User: What chemical problem does this site on a Streptomyces ABM domain-containing protein pose for a 71-residue minibinder?

Target: MESVVVISTLRLREDRADEARKVIESLVARTHEDAGCLTFAAHEDAADPLTMVLVERWASQQAVDEHSQAPYLAEAMGRVGELLAAEPEIRFLNPLGYGTADKATLR

Starting binder: MSEEKKKELKKLLEKYKKEYDDLWKEYKDFRKEHKEKYGDDINSPEMNKLYRKMFKIMFRIAVIINKLEKE

Computed backbone of the complex, before any changes:
Amino acid sequence: MESVVVISTLRLREDRADEARKVIESLVARTHEDAGCLTFAAHEDAADPLTMVLVERWASQQAVDEHSQAPYLAEAMGRVGELLAAEPEIRFLNPLGYGTADKATLR
Amino acid sequence: MSEEKKKELKKLLEKYKKEYDDLWKEYKDFRKEHKEKYGDDINSPEMNKLYRKMFKIMFRIAVIINKLEKE
Repeated sequence: MESVVVISTLRLREDRADEARKVIESLVARTHEDAGCLTFAAHEDAADPLTMVLVERWASQQAVDEHSQAPYLAEAMGRVGELLAAEPEIRFLNPLGYGTADKATLR
Repeated sequence: MSEEKKKELKKLLEKYKKEYDDLWKEYKDFRKEHKEKYGDDINSPEMNKLYRKMFKIMFRIAVIINKLEKE
């Protein structure tokens, strides 16, 4: 396993959702400039457009550490903070290795 | 925002900054110990819990800084 997989869930305030989406759009664009970023893809729950999910793949834990400490991330989080209904939820995922490797690995 | 509220936010900010620094040190020490025992970097439940705490504190710090900078 080469990449670090992260799922970030954001609950947008209904009255501020468009503002939040613009902040996250900018964050995505900036994050894609990081060499260690393999995937950083914003999604919304198909049944709930106020639930945004970022599907992330990073080249290493070091890449995640650098992203987490980057000024551009701190700036985005500061801007988005009052636009969310709750604090972001972050999950680091370990693959369980079930099934065929090429279909079971997010590479 | 009132001067009293500003003082409250600055105090909270210093508290969170110290807490973050302490957590970061704990995370780096734990990660180093884990790597020495089990090889390459791994994402253990303990390391994950520390990282989630650090991210939560980092988010709160960013929110406070933004509030203090707003007009």

Advisor: The site mixes greasy and polar surfaces, and covering a polar group costs energy unless it finds a partner. The binder's first helix faces target Q61, D65 and Q69, its loop approaches N94, and its second helix crosses M77, P88, I90 and F92. All structures and binding effects here are inferred by computation rather than observed.

User: Each candidate alters the parent sequence, the best binder so far. What does R52→Q/F55→N do?

Advisor: It is inferior by the score. On the second helix, Q52 keeps the hydrogen bond to the target's I90 backbone and removes a positive charge near R91. N55 still touches I90 but loses target M77 and P88, suggesting that a small amide covers this greasy patch poorly.

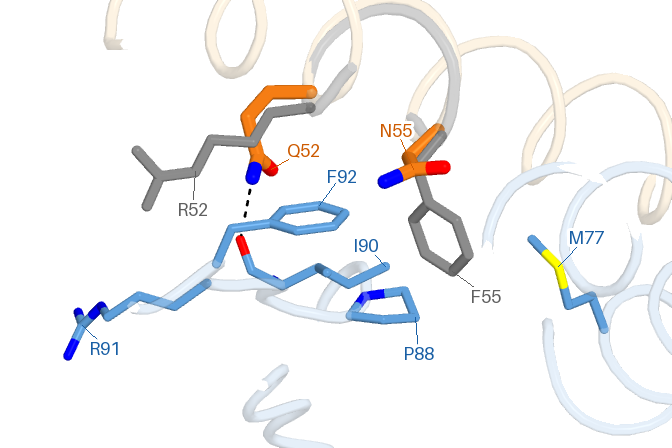
R52→Q/F55→N near target M77, P88 and I90, with old side chains gray, new ones orange and target residues blue. In every panel, a dashed line is a polar contact in that particular model; the text counts only contacts that most of the models share.

User: And N43→W/R60→Q?

Advisor: The modelled interface deteriorates. In the loop, W43 retains the backbone hydrogen bond to target N94 and adds packing on V4, Q61 and F92. Binder Q60, however, gives up the salt bridge to target E87, which may outweigh that packing.

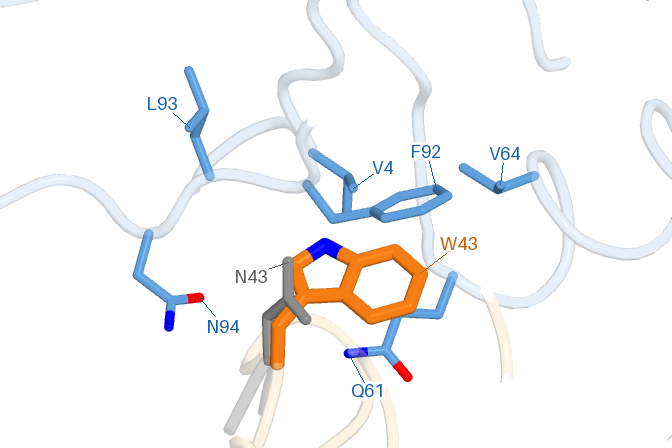
N43→W beside target V4, Q61, F92 and N94.

User: What about R31→K/R52→N/F55→R?

Advisor: Binding is far less likely, by the model. K31 loses the salt bridge to target D65, while N52 still bonds to the I90 backbone. R55 bonds to target S68 but leaves M77 and P88, plausibly a poor trade of nonpolar cover for charge.

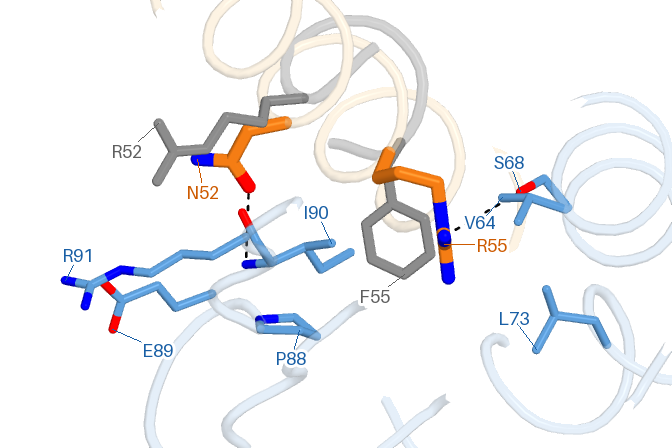
R52→N/F55→R near target S68, P88 and I90.

User: How does F55→E/F59→Y/A62→D fare?

Advisor: It is far inferior by the score. E55 also abandons target M77 and P88 and bonds to S68. Y59 preserves the old contacts, and D62 remains against target A74 and M77. Two carboxylates on nonpolar surface are probably costly to strip of water.

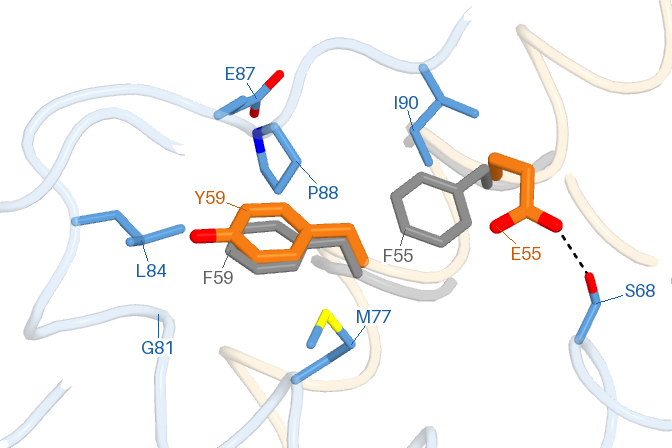
F55→E/F59→Y near target S68, M77, P88 and I90.

User: What happens with D41→N/N43→W/R52→Q?

Advisor: The modelled interface improves, making this the parent sequence. Where D41 only grazed target Q61, N41 bonds to its backbone and packs on V4. W43 covers target V4, Q61 and F92, and Q52 keeps its bond to I90. Both W43 and Q52 appear in earlier inferior candidates, so the combination evidently matters.

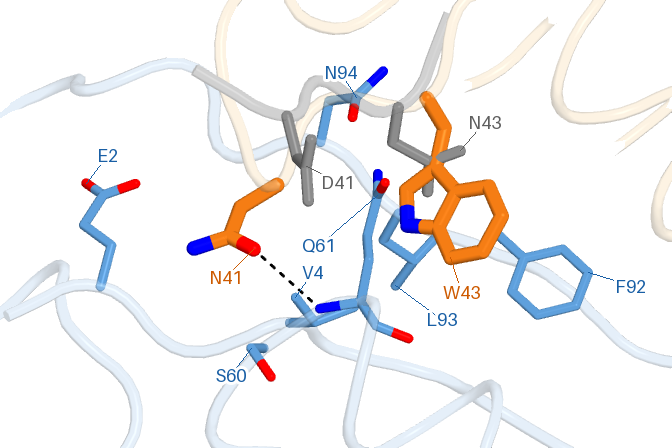
D41→N/N43→W beside target V4, Q61 and F92.

User: And Y51→L/N66→K?

Advisor: The score is about level, so the parent sequence stays. L51 keeps target F92 but loses the tyrosine's hydrogen bonds to D65 and S68. K66 extends from target G78 to R79, and binder D40 gains contact with Q61, perhaps compensating.

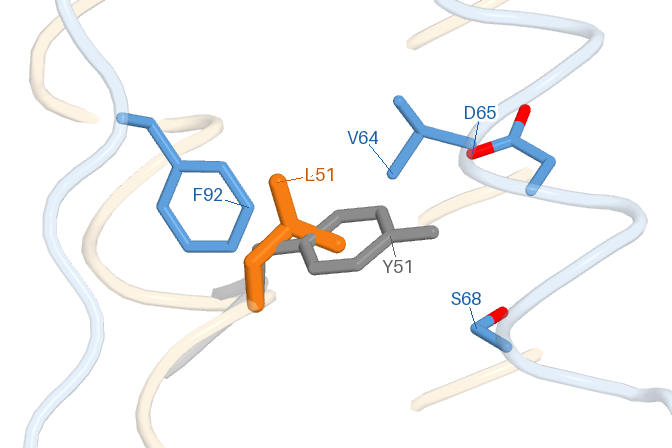
Y51→L facing target V64, D65, S68 and F92.

User: What does W43→M/M58→W/F59→V give?

Advisor: Binding is about as likely, by the model. M43 loses target V4 and Q61, and V59 loses G81 and E87. W58 spreads from target M77 onto L73 and A74, so new hydrophobic cover may offset those losses.

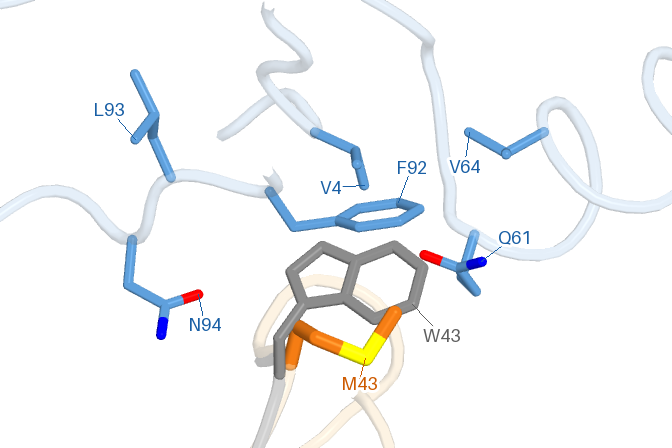
W43→M near target V4, Q61 and F92.

User: How about Y27→F/R31→F on the first helix?

Advisor: This candidate is inferior by the score. Both rings touch the target, but Y27's hydrogen bond and R31's salt bridge to target D65 disappear. That carboxylate probably needs polar partners.

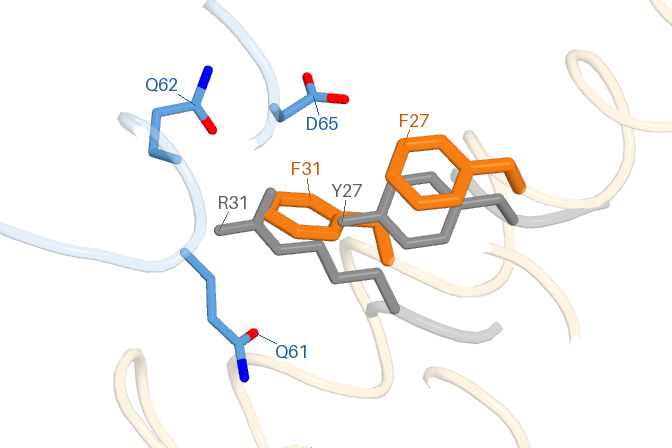
Y27→F/R31→F beside target Q61 and D65.

User: And Y20→R/I42→M?

Advisor: The modelled interface holds roughly steady. R20 loses the tyrosine's hydrogen bond to target Q69, and M42, like isoleucine, only brushes N94. Both positions seem peripheral, and neither substitution is kept.

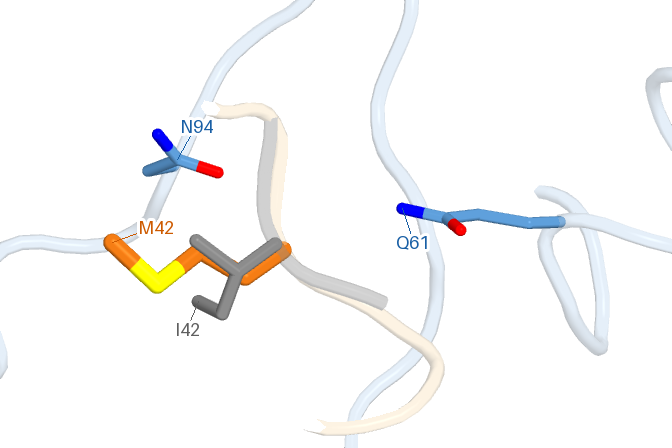
I42→M near target Q61 and N94.

User: What comes of E26→K/N41→D/W43→N?

Advisor: The binder is less likely to bind, by the model. Position 26 has no lasting target contact either way. Reverting the loop removes packing on target V4 and the bonds to Q61 and N94, supporting a role for N41 and W43 together.

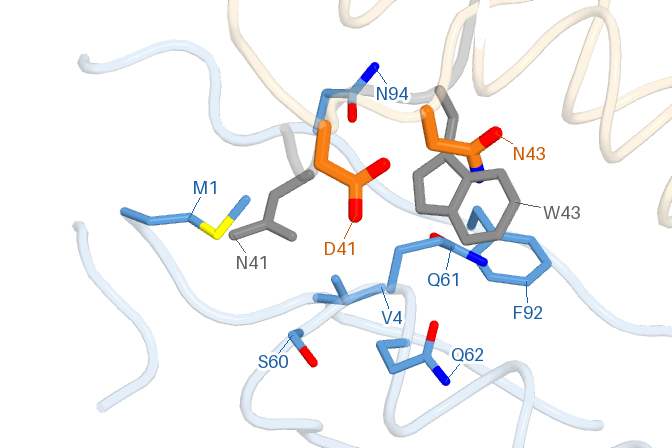
N41→D/W43→N near target V4, Q61, F92 and N94.

User: What about K28→Y/I42→T?

Advisor: It is superior by the score and becomes the parent sequence. K28 had no steady contact, whereas Y28 packs on target D65 and bonds to Q69, as binder Y20 lets go. T42 still just grazes N94. The tyrosine is the likelier contributor, though it is not tested alone.

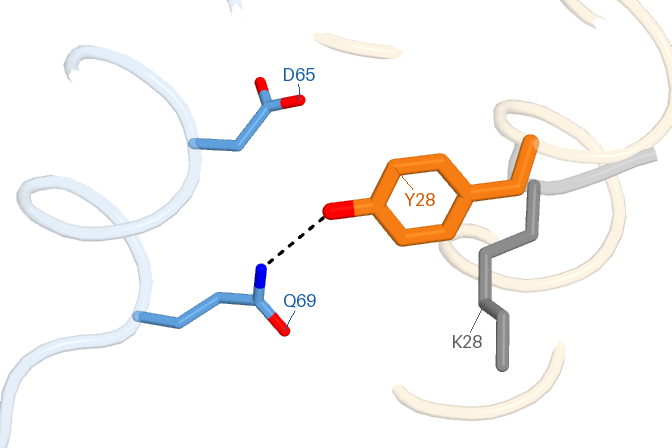
K28→Y beside target D65 and Q69.

User: And T42→S/N48→F?

Advisor: The modelled interface deteriorates sharply. S42 remains marginal, and F48 packs on target F92, which N48 hardly reached. Binder Y28 loses its packing on D65 and R31 its bond to Q61, but the contacts do not explain so large a drop.

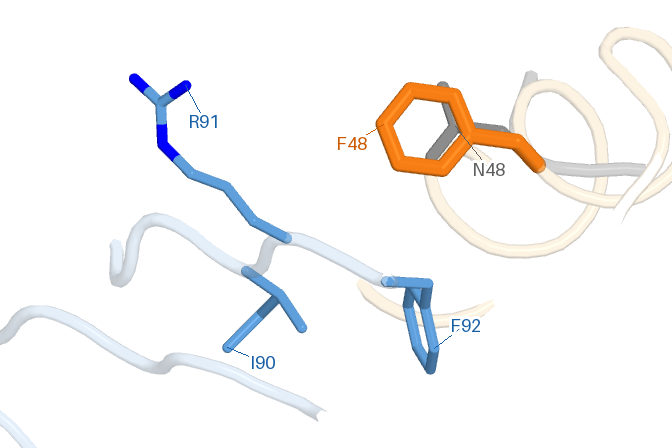
N48→F near target I90, R91 and F92.

User: How does K56→E/F59→W/R60→E turn out?

Advisor: By the model, binding is less likely. W59 keeps the old contacts and adds target L84. But E56 loses the salt bridge to target E87, and E60 puts negative charge beside it, so repulsion is a plausible cause.

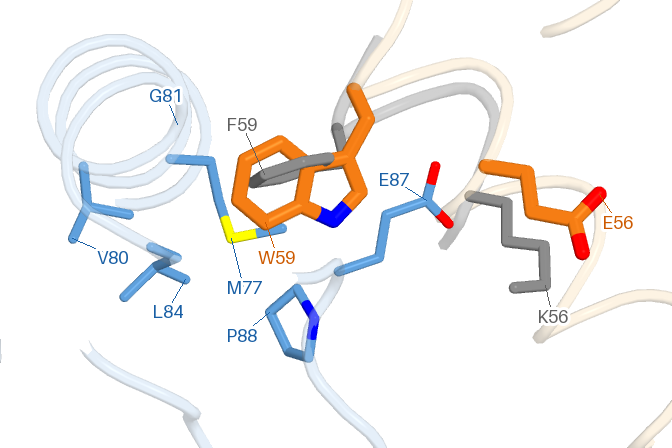
K56→E/F59→W near target M77, L84 and E87.

User: What does R31→K/N66→F do?

Advisor: The modelled interface improves, and both substitutions enter the parent sequence. K31 keeps the hydrogen bond to target Q61 and restores the salt bridge to D65. F66 covers target R79 as well as G78, where glycine's lack of a side chain may leave room for a ring. Either could be responsible.

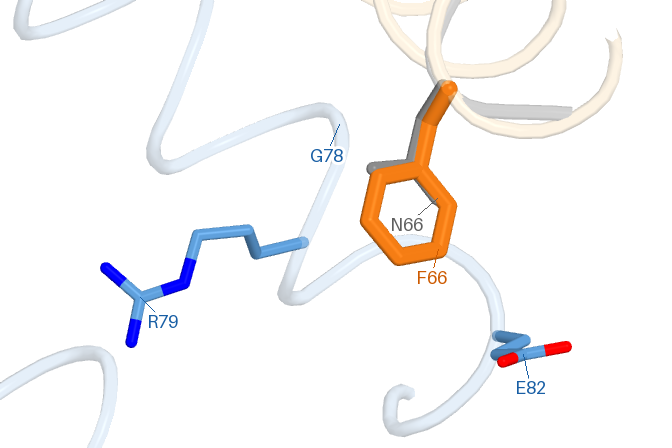
N66→F beside target G78, R79 and E82.

User: And W24→Q/F55→I?

Advisor: This one is far inferior by the score. W24 lay across target D65, S68 and Q69, while Q24 scarcely reaches Q69. I55 shifts from target P88 and I90 to F92. Hydrophobicity alone may not suffice at 55, though the lost tryptophan confounds that reading.

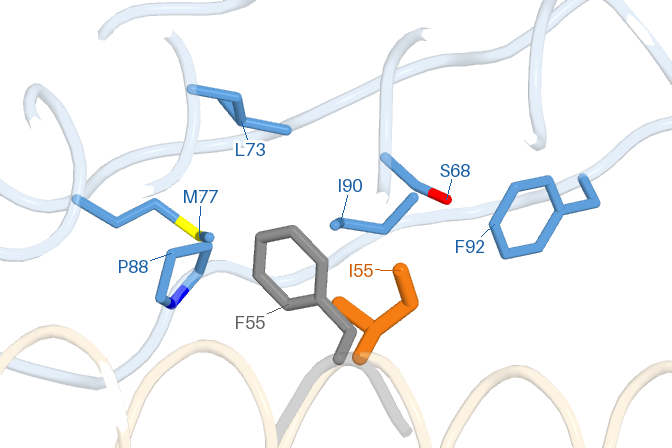
F55→I near target P88, I90 and F92.

User: What about Q52→W/F59→I?

Advisor: The modelled interface deteriorates. W52 trades the hydrogen bond to the target's I90 backbone for packing on E89 and I90. I59 barely reaches target M77, whereas phenylalanine also covered G81, L84, E87 and P88. Since V59 is tolerated alongside W58, the cost of a smaller residue may depend on its neighbours.

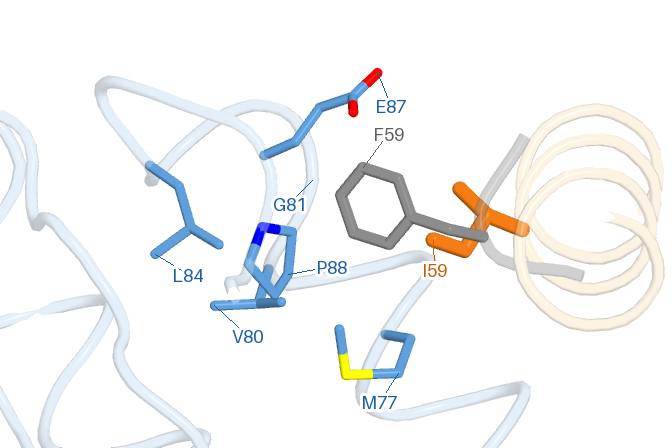
F59→I near target M77, G81, L84 and P88.

User: And D40→P/Y51→H?

Advisor: The score barely moves, and the parent sequence stands. P40, like aspartate, only skims target Q61. H51 keeps F92 packing and a bond to D65 but loses bonds to V64 and S68, again suggesting latitude at 51.

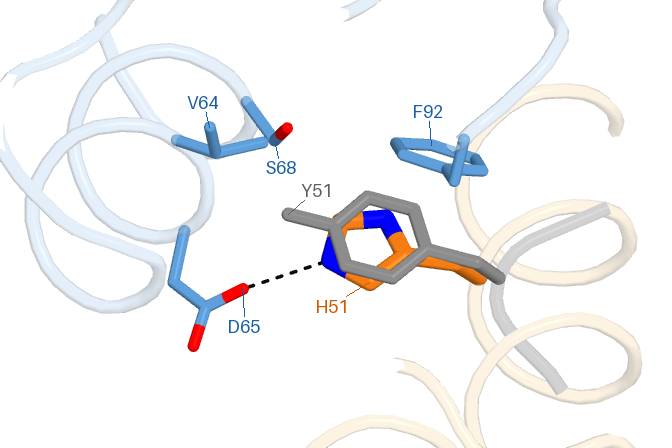
Y51→H facing target V64, D65, S68 and F92.

User: Which design is best overall?

Advisor: The one carrying K28→Y/R31→K/D41→N/I42→T/N43→W/R52→Q/N66→F. It is far superior to the start by the score, with a confidently predicted interface.

Final binder: MSEEKKKELKKLLEKYKKEYDDLWKEYYDFKKEHKEKYGDNTWSPEMNKLYQKMFKIMFRIAVIIFKLEKE

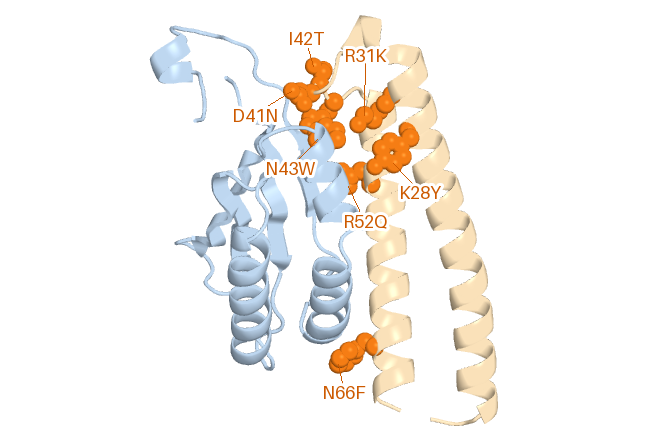
The final complex, with the target pale blue, the binder pale orange and substituted side chains as orange spheres.

User: What does this target want from a binder?

Advisor: The predictions favor a hydrophobic second helix with polar support, although grouped substitutions make individual roles uncertain. Binder F55 covers target P88 and I90, while M58, F59 and A62 surround M77, and F66 lies over G78 and R79. Q52 bonds to the target's I90 backbone, and positive K56 and R60 pair with E87.

Around target Q61, D65 and Q69, they favor a broad ring at binder 24 and hydrogen-bond donors at 27, 28 and 31. In the loop, N41 and W43 together cover target V4 and neighbouring surface. Binder positions 20, 40 and 51 look more tolerant.

The predictions disfavor candidates that replace F55, put acids near target E87 or the M77 patch, or strip D65 of polar partners. Extra packing, as with binder F48, does not guarantee a better modelled interface.